The target is a bacterial SRPBCC domain-containing protein.

Target sequence: MKKEIKTEIIINATPSKVWDILLNFEAYPSWNPFIQTIKGNPEVNNTIQVTIAPPEGSNMTFKPIILENETNRKLVWEGKLFIRGFFDGKHRFDLFENEEGTTSFVHSEEFSGLLVGLFNLEKTKQGFVLMNESLKNRAESD

Starting sequence of the 82-residue minibinder: HEIEDRDVAAELAALIAEAKAARRAHPQARIELPRDIDYRYEGLPRRLDIIARMPPGTDDMTLAMRHTDPDGNTEDAVMDVQ

In silico complex, binder last:
Amino acid sequence: MKKEIKTEIIINATPSKVWDILLNFEAYPSWNPFIQTIKGNPEVNNTIQVTIAPPEGSNMTFKPIILENETNRKLVWEGKLFIRGFFDGKHRFDLFENEEGTTSFVHSEEFSGLLVGLFNLEKTKQGFVLMNESLKNRAESD
Amino acid sequence: HEIEDRDVAAELAALIAEAKAARRAHPQARIELPRDIDYRYEGLPRRLDIIARMPPGTDDMTLAMRHTDPDGNTEDAVMDVQ
Repeated sequence: MKKEIKTEIIINATPSKVWDILLNFEAYPSWNPFIQTIKGNPEVNNTIQVTIAPPEGSNMTFKPIILENETNRKLVWEGKLFIRGFFDGKHRFDLFENEEGTTSFVHSEEFSGLLVGLFNLEKTKQGFVLMNESLKNRAESD
Repeated sequence: HEIEDRDVAAELAALIAEAKAARRAHPQARIELPRDIDYRYEGLPRRLDIIARMPPGTDDMTLAMRHTDPDGNTEDAVMDVQ
């Protein structure tokens, strides 16, 4: 069973400015209402530690592996979100430069596993949207 | 009673159905139904402790879950149903 969340937002800042915010993991607690912390080196094949604050739930920590890291373009990680093989996620940040020099930010995740069909992902999608709006606000501030 | 990992989804579906039946019988009640599942994954024992919750007067449901691995380590999750 697979499900997908895909959100996007236009940010009035360059891809490199948006990227610098996304990769400054130490600052996440100051702006990100959904991904509270990320720890570790985001090089391909490294394990990082991610803590999220799901709506109406306890914080969750997981240790995904970085699959792709292309500066100013994309960061992709994958791992179990709870129980191995029951609920796994492949998470993506994708940046596209628009003609006017702004950024189209695509924030998506594929979910797979035995339990994916039982759960409603709408609150998780709302968490993505809240993060996207906070990223936009931070990137557009001086 | 231990079950296989492939049967855990059916146990959760049965708990969800039971909570929905309780809501139909008691439209305004706070529903909290516990369920404990012992299962095997890759030959090793694991445990799920679950509470299905429905706030008074709604059809909204969450599963609050604690997973215990073979070494006794726990992980918690709260997941929305529907």

The site on the target is largely hydrophobic. Loops supply L81, F82, I83, F86, F87, L114, L115 and F119, and a helix adds L118, while its polar residues include K3, K80, R84, N120 and K123. All structures and changes in binding described here are computed, and none has been checked by experiment. Each design is made from, and compared with, the best one so far, called the template.

Problem: Binder H67, in strand 3, rests against target F82 and I83, while binder loop residue Q28 has no lasting contact. What does Q28E/H67F do?

Solution: The pair is predicted to be deleterious, and the starting design remains the template. No reliable bound arrangement emerges, so contacts cannot show which mutation is responsible.

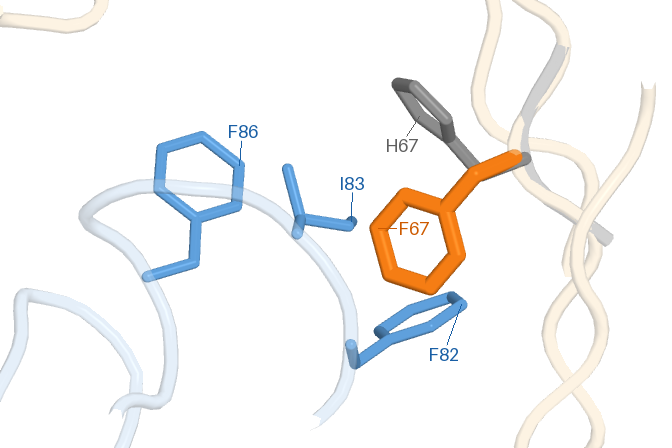
H67F near target F82, I83 and F86, with the old side chain gray, the new one orange and target residues blue. Throughout, dashed lines are the polar contacts of just the one model drawn; some don't hold up in repeat predictions, and the text doesn't count them.

Problem: Binder R30 lies in a loop and does not consistently reach the target. How does R30A fare?

Solution: It is predicted to be neutral and is not kept. Alanine makes no stable contact either, which suggests that this side chain matters little to the interface.

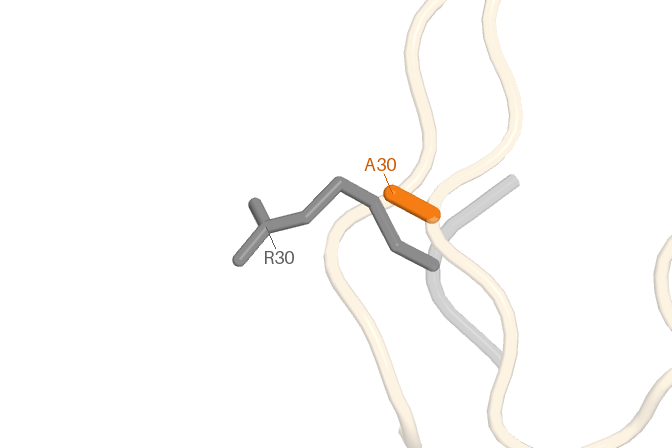
R30A, with no target residue near enough to be drawn.

Problem: Binder D80, in strand 4, lies against target K123 and forms a salt bridge with it, while its backbone hydrogen-bonds to that of target N120. What follows from D80M?

Solution: Predicted binding is about the same, and the template stays. Methionine loses the K123 contacts but keeps the backbone bond, so the salt bridge appears dispensable here.

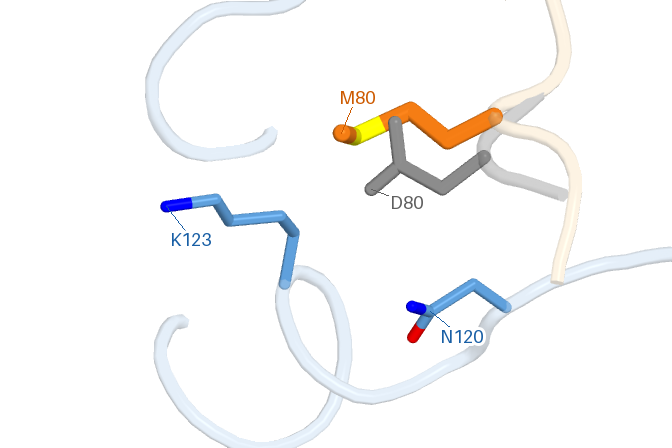
D80M beside target N120 and K123.

Problem: Binder L48, in strand 2, touches target F82 and I83, and binder M65, in strand 3, touches target F82 and F119. What is the effect of L48G/M65F?

Solution: This design is expected to be a weaker binder and is set aside. Its position on the target is uncertain. Glycine removes a hydrophobic side chain and can loosen a strand, while phenylalanine adds rigid bulk, so either could contribute.

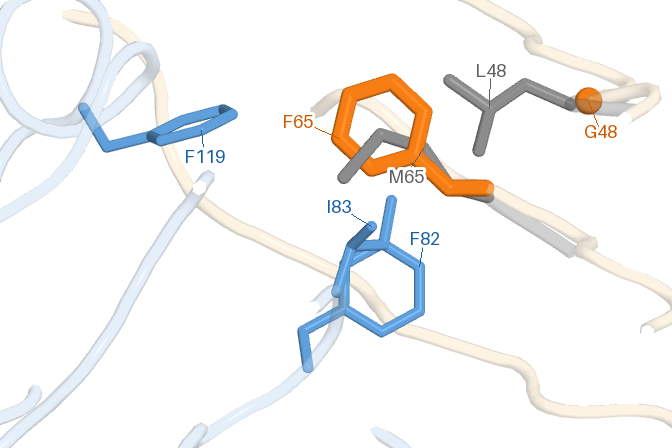
L48G/M65F with target F82, I83 and F119.

Problem: In the binder's helix 1, V8 contacts target F86, and K20 has no regular partner on the target. What happens with V8L/K20R?

Solution: The pair is predicted to boost binding, and both mutations enter the template. L8 still meets target F86, which binder Y41 now reaches too, while binder L63 eases away from target F119. The longer leucine may fill the space beside F86 better, although its effect cannot be separated from that of K20R.

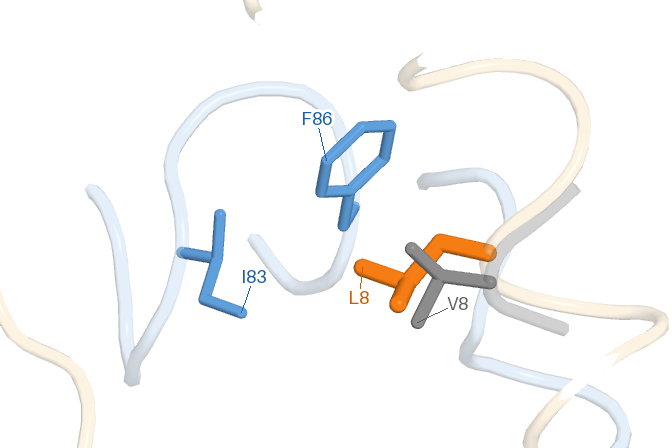
V8L next to target I83 and F86.

Problem: Binder M65 still lies against target F82 and F119. What does M65F do alone?

Solution: It is predicted to diminish binding sharply and is dropped. The complex cannot be modelled with confidence. A flexible methionine can probably adapt to the two target rings in a way that another ring cannot.

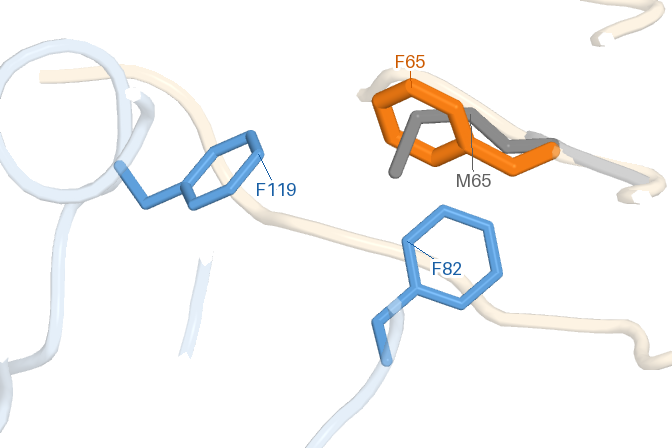
M65F with target F82 and F119.

Problem: Binder D5, in helix 1, touches target F86. The binder's last residue, Q82, hydrogen-bonds to target K3 and, backbone to backbone, to target L118. How does D5Y/Q82F compare?

Solution: It is expected to be a much weaker binder, so the template stands. No dependable binding geometry is found. Phenylalanine lacks glutamine's hydrogen-bonding side chain, and tyrosine might crowd target F86, but neither explanation is tested separately.

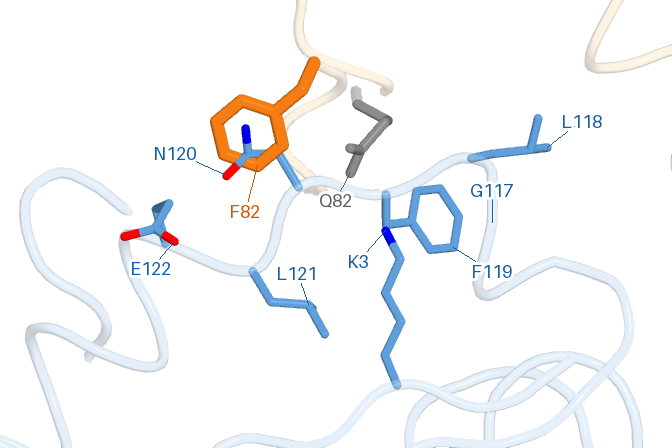
Binder mutation Q82F near target K3, L118, F119 and N120.

Problem: In the binder's strand 4, V78 grazes target S58 and M60, and D80 engages target N120 and K123. What comes of V78Q/D80L?

Solution: The combination is predicted to be deleterious and is not adopted. Q78 only brushes S58. L80 keeps the backbone bond and leans on N120 but loses K123, and binder L63 regains target F119. Since D80M gives up the same salt bridge at no apparent cost, the cause may instead be leucine's shape or the loss of a strand-favoring valine.

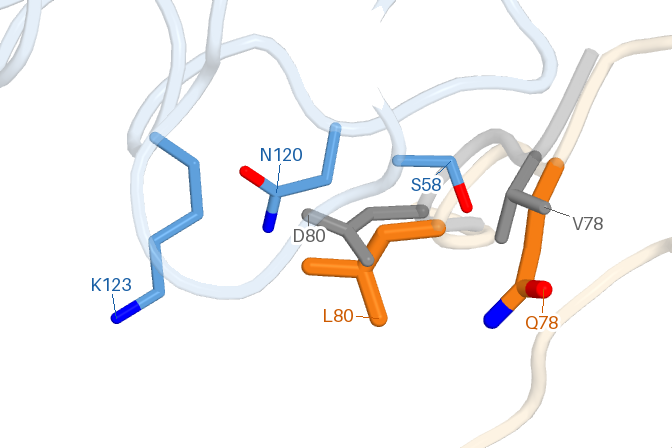
V78Q/D80L alongside target S58, N120 and K123.

Problem: Binder V81, in the tail after strand 4, makes only glancing contact with target L118, F119 and N120. What does V81E change?

Solution: Binding is predicted to diminish greatly, and valine stays. The variant has no convincing placement on the target. A carboxylate may be costly so close to hydrophobic side chains, even where the original contact is light.

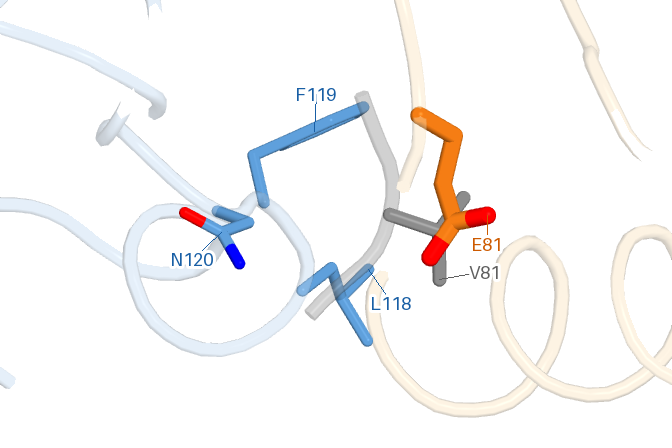
V81E near target L118, F119 and N120.

Problem: In the template, binder L63 on strand 3 just reaches target F119. How does L63D fare?

Solution: It is predicted to be strongly deleterious and is discarded. No trustworthy complex results. Aspartate is charged and a poor strand former, so it could disturb both the hydrophobic interface and the binder's own sheet.

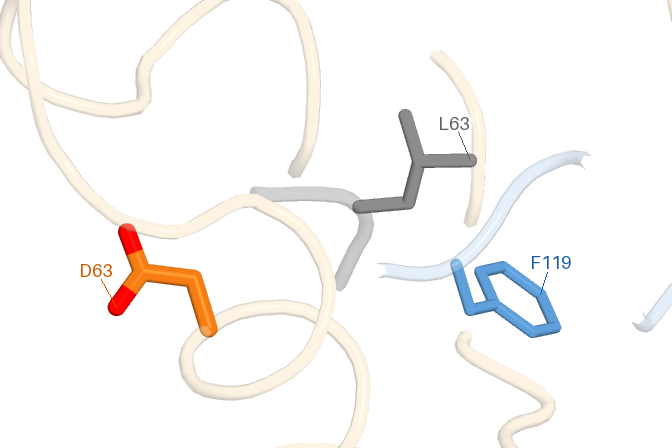
L63D beside target F119.

Problem: Binder M65, the neighbor of target F82 and F119, can also be exchanged for tryptophan. What is the result of M65W?

Solution: A far weaker binder is expected, and methionine is retained. The bound arrangement is again unresolved. Both aromatic replacements fare badly, which supports the idea that this position needs a slim, flexible side chain.

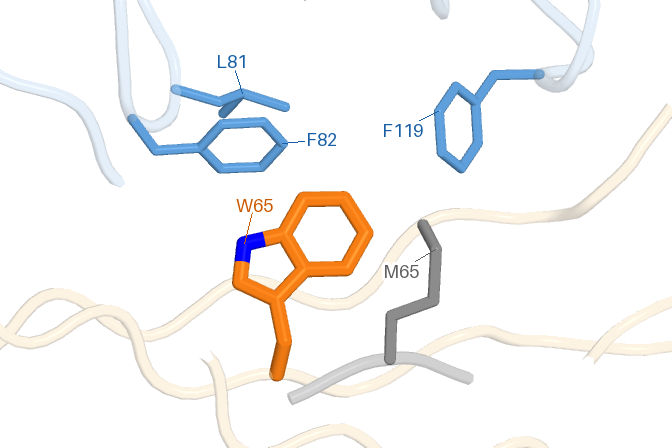
M65W with target L81, F82 and F119.

Problem: Binder D5 sits in helix 1 against target F86. What does D5A do?

Solution: It is predicted to be highly beneficial and joins V8L/K20R in the template. A5 still touches F86, binder A9 gains target L114, and binder R46 gains target I83. Binder Y41 shifts from F86 to I83, binder H67 leaves I83, and binder E75 loses its salt bridge to target K80. Alanine favors helices and removes a charge from beside an aromatic ring, probably letting the helix settle more comfortably. Tyrosine also removes that charge, but it is much larger and appears only together with Q82F.

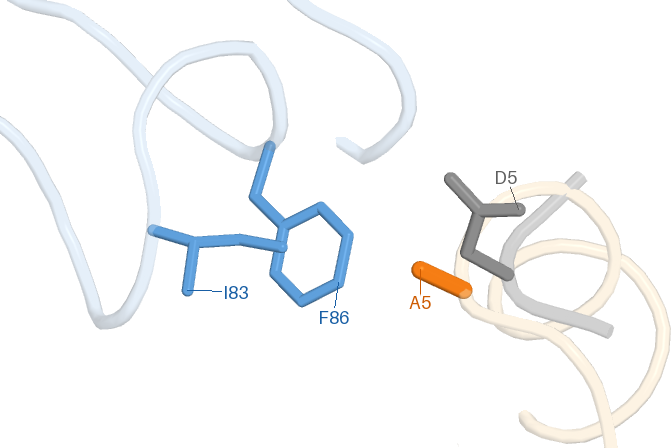
D5A next to target I83 and F86.

Problem: Binder E75, in strand 4, now rests on target F82 and hydrogen-bonds to its backbone. What happens with E75Y?

Solution: The mutation is predicted to be neutral and is not carried forward. Tyrosine stays against F82 without the hydrogen bond, so its broad ring may roughly repay what is lost.

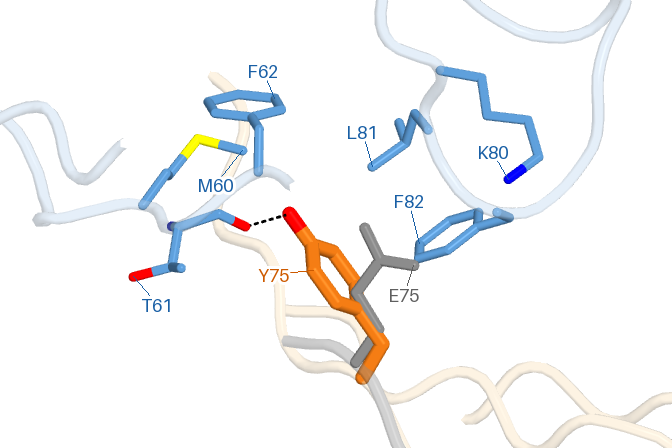
E75Y near target residues including T61, K80, L81 and F82.

Problem: Binder A77, further along strand 4, also contacts target F82. What is the effect of A77D?

Solution: It is predicted to diminish binding severely, and the template is unchanged. Where the variant would sit is unclear. The likely difficulty is a larger, charged group pressed against a phenyl ring, where it would shed water without finding a polar partner.

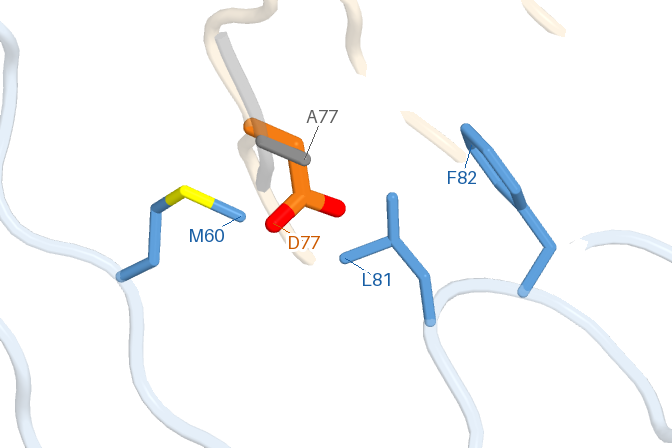
A77D with target M60, L81 and F82.

Problem: Binder Y41, in strand 1, lies on target I83, and binder E75 both touches and hydrogen-bonds to target F82. How does Y41L/E75V compare?

Solution: The design is expected to be a weaker binder and is passed over. L41 and V75 keep their respective partners, but the hydrogen bond disappears. Binder M65 and H67 pick up target F119 and I83, respectively, so added contacts do not guarantee improvement. Valine may be too small to offset the lost bond as tyrosine seems to, or leucine may cover I83 less well.

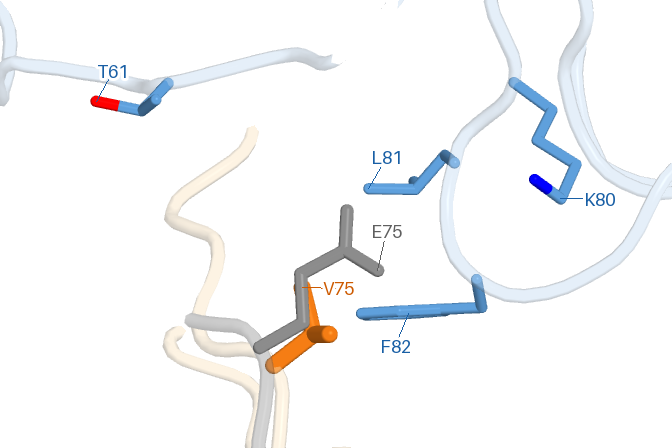
E75V alongside target T61, K80, L81 and F82.

Problem: Binder A13, in helix 1, skims target L118, and binder H67 sits against target F82. What follows from A13V/H67F?

Solution: The pair is predicted to be strongly deleterious, and neither mutation is kept. V13 remains marginal to L118, while F67 meets target L81 and F82. Binder L12, L63 and M79 gain target F82, F119 and L81, respectively, but binder A5 and Y39 lose target F86, and binder A9 loses target L114. The binder may be tilting away from the F86 patch. Both designs containing H67F fare poorly, which casts suspicion on it without isolating it.

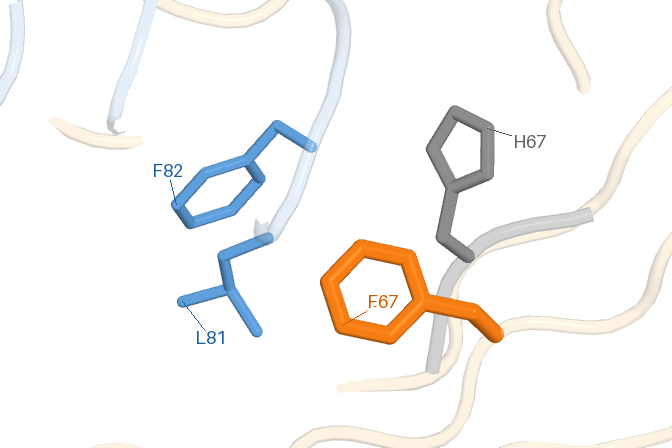
H67F beside target L81 and F82.

The best design overall carries D5A/V8L/K20R and is expected to be a much stronger binder than the starting design.

Final sequence: HEIEARDLAAELAALIAEARAARRAHPQARIELPRDIDYRYEGLPRRLDIIARMPPGTDDMTLAMRHTDPDGNTEDAVMDVQ

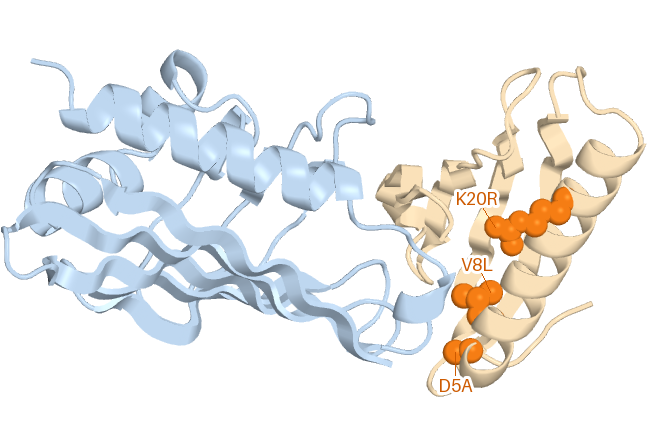
The final complex, with the target pale blue, the binder pale orange and side chains that differ from the start as orange spheres.

The predictions favor a binder that covers the target's hydrophobic loops with closely fitting, mostly nonpolar side chains. On binder helix 1, that means a small, uncharged residue at position 5 against target F86, with L8 alongside, though leucine is supported only together with K20R. Binder A9 and L12 extend this surface over target L114, L115 and L118, while binder Y39, Y41 and R46 gather around target I83.

On the binder's sheet, L48, M65, H67, E75 and A77 surround target F82, and M79 reaches target M60, F87 and F119. The modelled preference is for flexible methionine at binder position 65 and alanine over aspartate at 77, with either glutamate or tyrosine at 75. Binder positions 80 and 82 add backbone hydrogen bonds to target N120 and L118, whereas the salt bridges to target K80 and K123 appear optional. The predictions argue most clearly against aromatic rings at binder position 65 and against negative charge at binder positions 5, 63, 77 and 81.